The nanobody covered a largely helical surface, with adjoining loops, on a helix-hairpin-helix DNA-binding motif class 1 domain-containing protein from Pseudomonadota. Charged and polar side chains surrounded a few hydrophobic ones on this face. Nothing here was measured: the structures were predicted, and each outcome reflects how the model scored a variant's interface.

Target sequence: MASTRERASTREKTSTTNKAPTKKTLKAVKVNQATWQELAQSLPGIGEKRARAIVDYRKKNGKFKKADDLLNIPGIGEKILREMKPYLKI

Starting nanobody (VHH), numbered sequentially like the target and not by an antibody scheme: QVQLQESGGGLVQAGDSLRLSCAASGRTISDYNVGWFRQAPGKEREFVAGIQRHSGTTHYADFVKGRFTISRDNVKNTVYLQMNSLKPEDTAVYYCAAARRVYYFDREEEYDYWGQGTQVTVSS

The two are predicted to dock like this:
Amino acid sequence: MASTRERASTREKTSTTNKAPTKKTLKAVKVNQATWQELAQSLPGIGEKRARAIVDYRKKNGKFKKADDLLNIPGIGEKILREMKPYLKI
Amino acid sequence: QVQLQESGGGLVQAGDSLRLSCAASGRTISDYNVGWFRQAPGKEREFVAGIQRHSGTTHYADFVKGRFTISRDNVKNTVYLQMNSLKPEDTAVYYCAAARRVYYFDREEEYDYWGQGTQVTVSS
């Protein structure tokens, strides 16, 4: 399990702007429903370009059935996929 | 590098079925996206069906949906195209193609490895 960063007690940059959960809970992003902004914010190694490509892919080719389907996205190789898997919900 | 060999083509009558095979060697076929394309004389090569690496998600061109089924047998390292209810318009050379990445399954330029093709001829 990847370590969780909780709200203010962990001293993250925006400790006063939003109250994150206090316990170590990783919330996976729903890849078939998330906006590109949510994907870019939630997935390590995924910026705007890759996040938009994920959304465009699912619009053209249908919903993802397995995490490995993301290997079809330009710039998503096996290393990045391995790192993002804990944050994905299919 | 993966090598692809199509087989199963032939001369049949309208309404018949054929199953094409795309046998892979050198690499494991489930590590690749695989597409079937066809080219009739004087026409551009066009997408028929595809199967995604690992997941096995399938994709079909509109004109063949419902009549053709793509599948993969990982034990035999082979992708199949089952073609039912064949029409004279299906007469073409059929090619299988593979790539590790495919974003637009219907674009032939996305595929890196190609077989030599197998002829399908459907008489009226």

In the starting model, the binder's CDR2 lay mainly against target K66, D68, D69 and L71. CDR3 spanned the target helix from A53 to N61 and the stretch from L71 to I76. Each candidate was compared with the parent sequence, the best design up to that point.

Y103F, in CDR3, was predicted to be harmless but no help. The tyrosine had packed against target A53, D56, Y57, I73 and P74 and hydrogen-bonded to the backbone of A53 and Y57. Phenylalanine, lacking the hydroxyl, lost those bonds but still touched D56, Y57 and P74. CDR2 gained contacts with target K66 and D69 and lost one with N61, so the changes may have balanced out. The starting design remained the parent sequence.

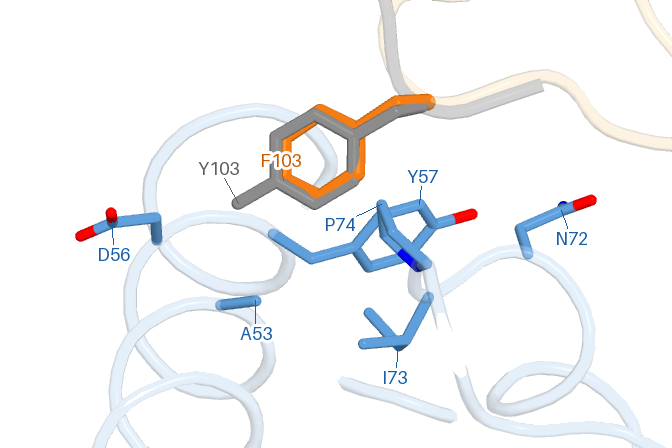
Y103F beside target A53, D56, Y57 and P74, with the old side chain in gray, the new one in orange and target residues in blue. The close-ups each come from a single predicted structure, whose polar contacts are dashed; the discussion ignores those that don't recur across predictions.

With H54K in CDR2, the modelled interaction got stronger. Histidine had rested against target D68, whereas lysine reached both D68 and L71. A long, positively charged side chain plausibly suited this pairing of an acid and a leucine. Nearby, binder S55 gained contacts with target K66 and D68, while binder Q52 exchanged its hydrogen bond to target D69 for packing. H54K was carried forward.

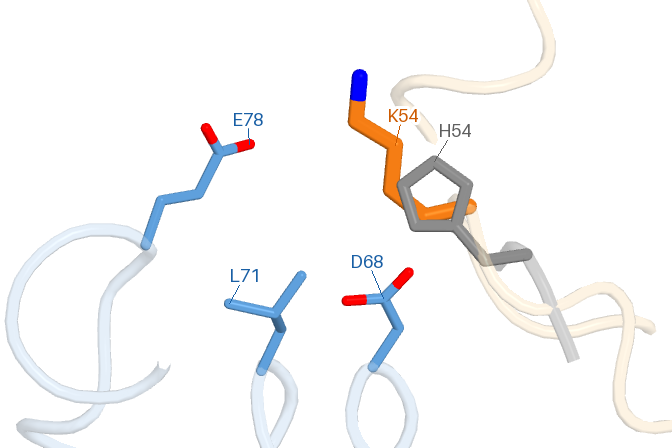
H54K with target D68, L71 and E78.

The V102Y candidate was expected to be a much weaker binder. The CDR3 valine had hydrogen-bonded to target N72 through its backbone, which tyrosine could in principle also do. The variant could not be placed reliably on the target, so crowding by the larger ring was only a possible explanation.

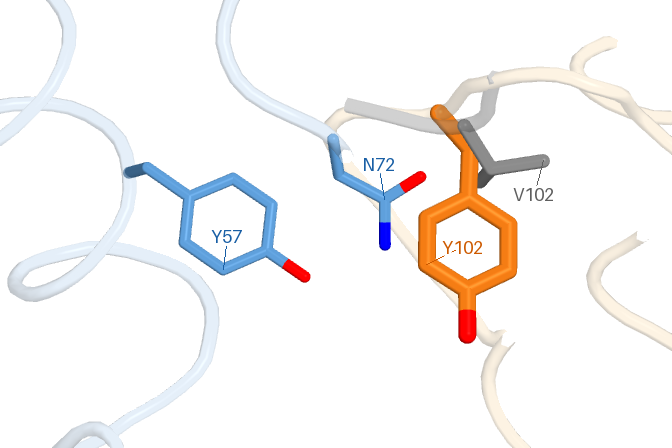
V102Y near target Y57 and N72.

R101V, one position earlier, was far inferior by the score. Arginine had hydrogen-bonded to the backbone of target L71 and I73 and lain against N72 and P74. Valine retained only the N72 contact, and binder H59 lost touch with target N61. The exposed target backbone probably needed a hydrogen-bonding partner, which a short, nonpolar side chain could not supply.

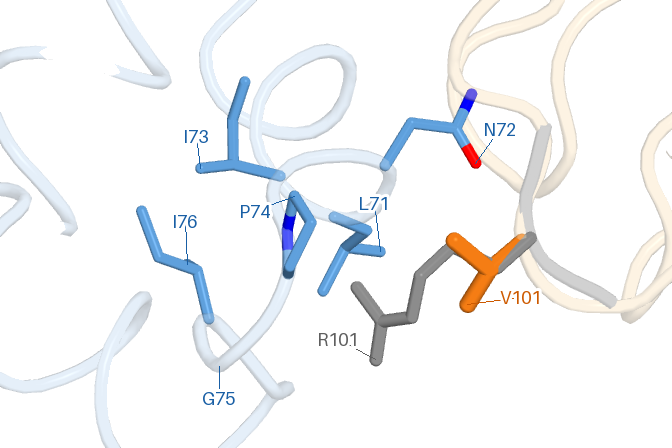
R101V along the target segment from L71 to I76.

Y103N was expected to hurt. Asparagine preserved the bond from the binder's backbone to target N61, but gave up the tyrosine's packing against target A53, Y57 and P74, along with its side-chain hydrogen bonds. Binder R101 also stopped packing against target N72 and P74, suggesting that the ring helped seat the neighboring part of CDR3.

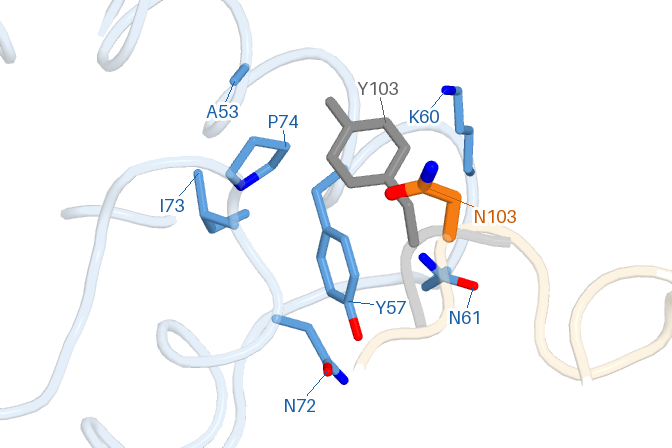
Y103N among target A53, Y57, N61 and P74.

The modelled interaction got weaker with Y104N. Both the old and new CDR3 residues touched target K60, so the contacts alone did not explain the result. A broad ring may have covered the lysine's hydrocarbon stem better than a small amide did.

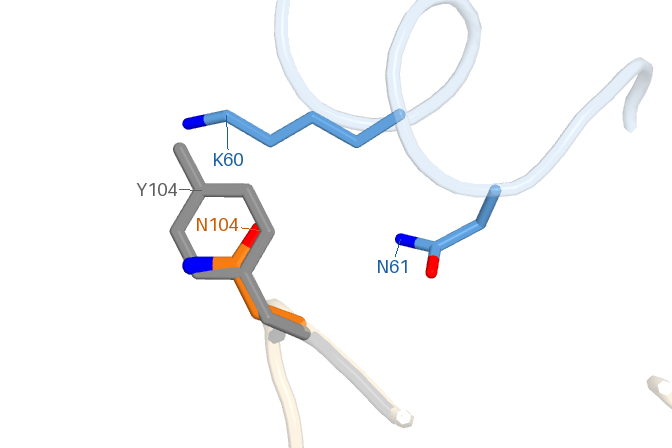
Y104N next to target K60 and N61.

Y103Q was predicted to be very harmful. The model gave no dependable arrangement of this complex, leaving the glutamine's contacts unknown. A flexible, polar side chain was presumably a poor replacement for the flat ring that had lain against target A53, Y57 and P74.

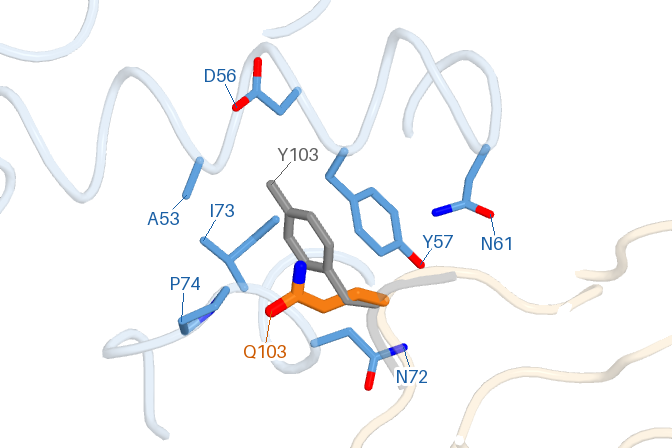
Y103Q with target A53, D56, Y57 and P74.

V102R was expected to hurt badly. Valine had held a backbone hydrogen bond to target N72, but with arginine the nanobody's placement became uncertain. Tyrosine and arginine differ in chemistry yet are both much larger than valine, which pointed to limited room or to a role for valine in shaping CDR3.

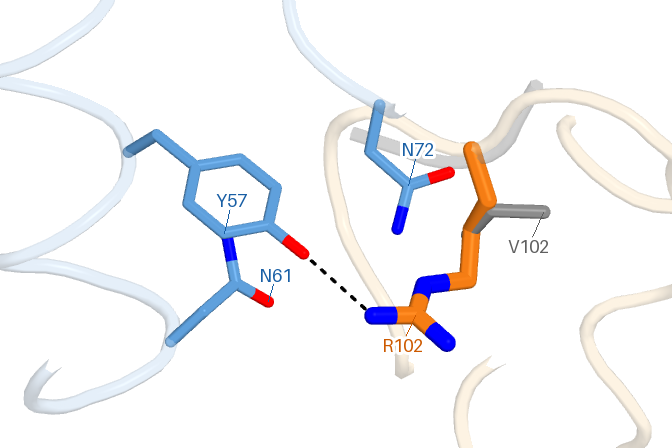
V102R beside target Y57, N61 and N72.

By the score, the CDR2 substitution R53D was far inferior to the parent sequence. Arginine had only grazed target L71 and E78 in that parent, although it formed a salt bridge with E78 in the starting design. No trustworthy binding geometry emerged for aspartate. Reversing the charge near an acidic target residue may have introduced repulsion.

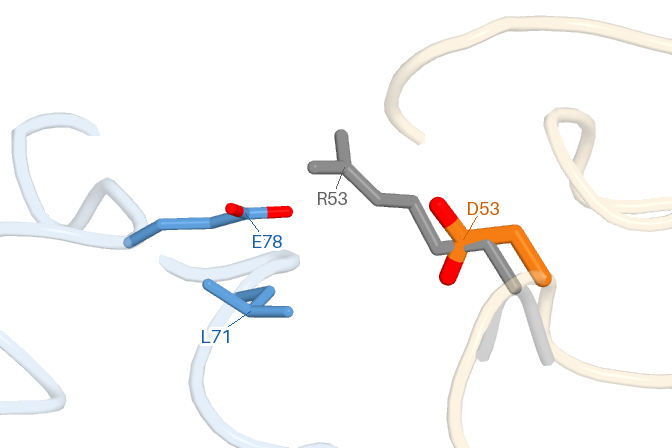
R53D near target L71 and E78.

R101Q left the modelled interaction about as strong as before. Arginine had bonded to the backbone of target L71 and I73, and glutamine bonded to that of L71 and N72, still packing against N72 but no longer P74. Binder R53 added a hydrogen bond to the target's L71 backbone. Set beside the valine result, this suggested that hydrogen bonding mattered more here than charge. The parent sequence kept its arginine.

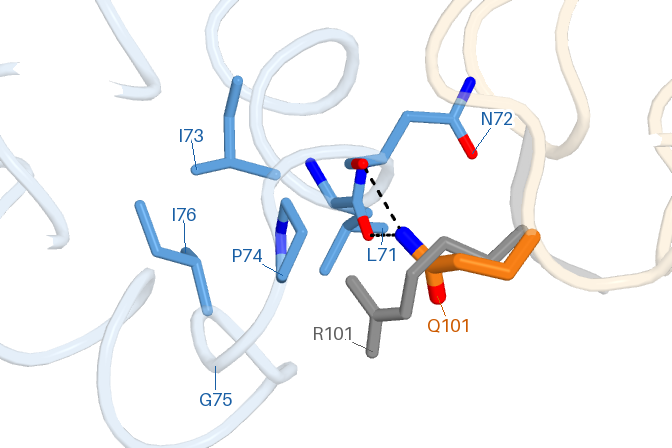
R101Q along target residues L71 to I76.

Y103F, this time on the parent sequence carrying H54K, was predicted to be helpful. The hydroxyl's bonds disappeared again, but the ring packed against target A53, D56, Y57 and P74, and the backbone bond to N61 persisted. Binder K54 gained a salt bridge with target E78, while binder H59 lost its contact with target N61. That salt bridge may explain why a previously neutral substitution now helped. Y103F joined H54K in the parent sequence.

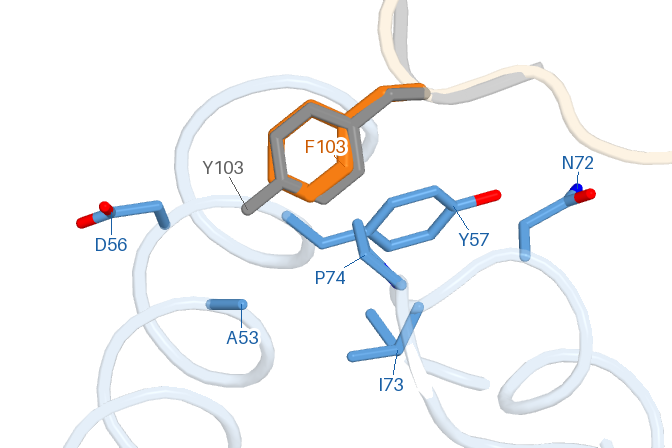
Y103F in the H54K background, with target A53, D56, Y57 and P74.

The S55H candidate was expected to be a far weaker binder. The CDR2 serine had fitted closely against target K66 and D68, hydrogen-bonding to D69 and, through its backbone, to K66. The histidine variant had no reliable placement, perhaps because its ring was too bulky for that spot.

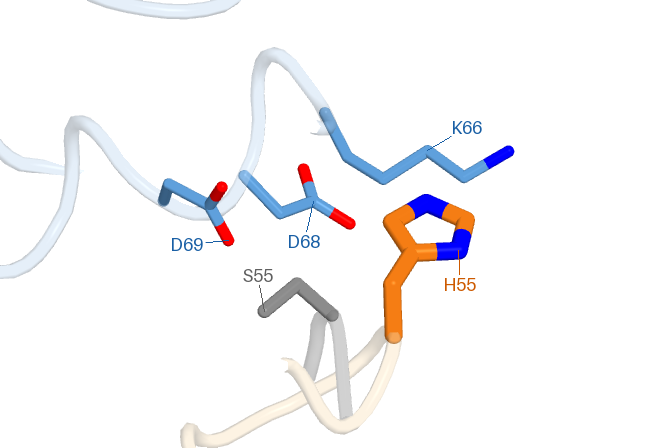
S55H among target K66, D68 and D69.

F103T made the modelled interaction much weaker. Threonine kept the backbone bond to target N61 but none of the ring's packing against A53, D56, Y57 and P74. Binder R101 also lost a hydrogen bond to the backbone of target I76. As with asparagine and glutamine, the likely cost was the missing aromatic surface.

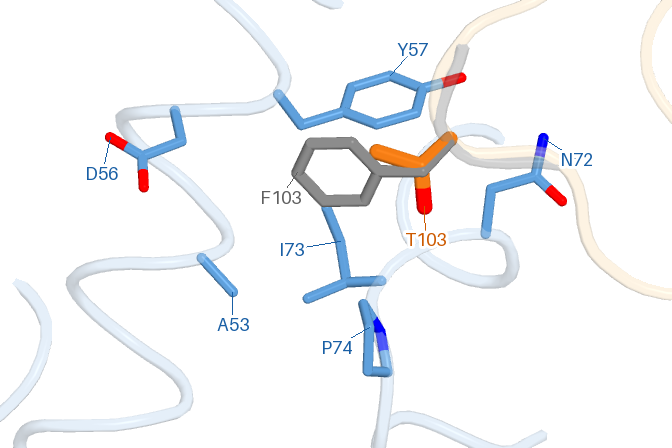
F103T beside target A53, D56, Y57 and P74.

S55T was predicted to be severely harmful. Threonine retains a hydroxyl like the one serine had offered target D69, yet the model could not settle on a bound arrangement. Together with the histidine result, this suggested that even an added methyl group was hard to accommodate beside target K66 and D68.

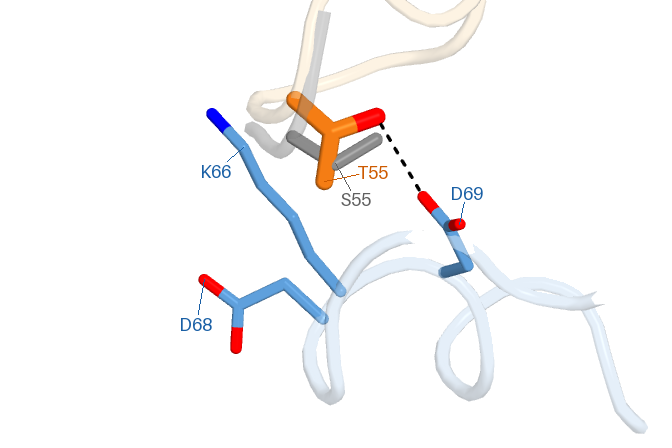
S55T with target K66, D68 and D69.

Q52N, in CDR2, was superior by the score. The shorter amide kept glutamine's hydrogen bond to target Y57 and dropped its packing against D69. Binder H59 gained a hydrogen bond to the backbone of target N61, while binder R101 lost one to that of target I76. Shortening the side chain may have let CDR2 settle more favorably. Q52N entered the parent sequence.

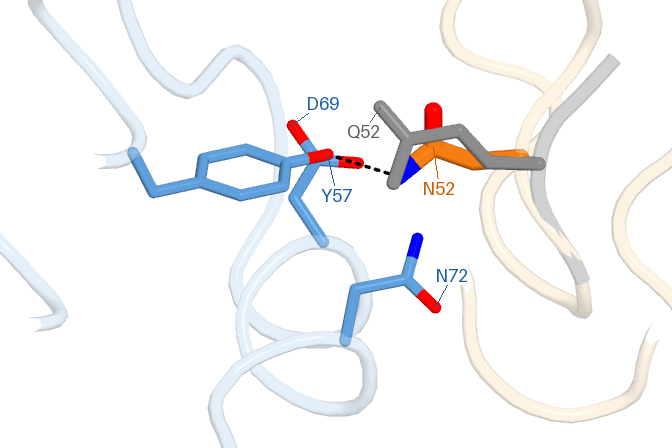
Q52N near target Y57, D69 and N72.

R100E, in CDR3, was expected to hurt greatly. Arginine had made only marginal contact with target N72, and the glutamate variant could not be positioned with confidence, so direct contacts offered little explanation. The charge reversal might have disturbed the loop's conformation or its electrostatic surroundings.

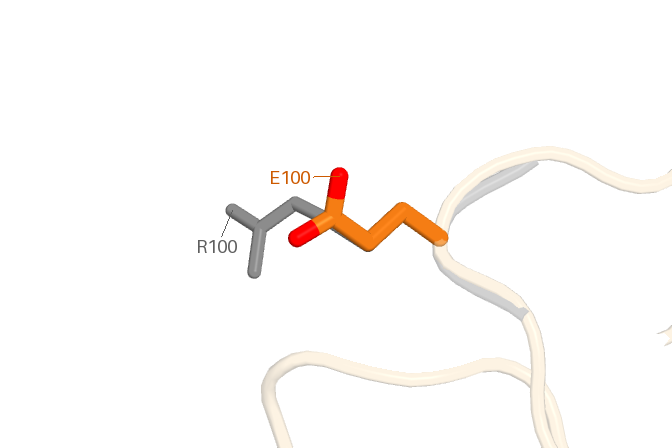
R100E overlaid on the parent sequence's pose, with no target residue near enough to be drawn.

The best design was Q52N/H54K/Y103F. Its interface was predicted with confidence, and it was expected to be a much stronger binder than the starting nanobody.

Final sequence: QVQLQESGGGLVQAGDSLRLSCAASGRTISDYNVGWFRQAPGKEREFVAGINRKSGTTHYADFVKGRFTISRDNVKNTVYLQMNSLKPEDTAVYYCAAARRVFYFDREEEYDYWGQGTQVTVSS

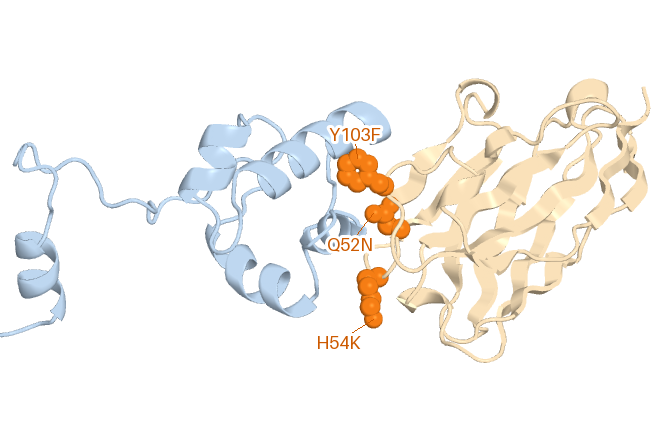
The final complex, with the target in pale blue, the binder in pale orange and the Q52N/H54K/Y103F side chains as orange spheres.

In CDR3, the predictions favored an aromatic ring at binder position 103 against target A53, D56, Y57 and P74, with phenylalanine preferred once K54 was present. Position 101 appeared to need a hydrogen-bond donor, arginine or glutamine, that could reach the target backbone around L71. Compact valine was favored at 102, beside target N72, and tyrosine at 104, over target K60.

In CDR2, the predictions favored a short amide at 52 for target Y57, lysine at 54 beside target D68, and serine at 55 against target K66, D68 and D69. They argued against nonaromatic replacements at binder positions 103 and 104, valine at 101, larger side chains at 55 and 102, and acidic residues in place of the arginines at 53 and 100, however slight their contacts looked.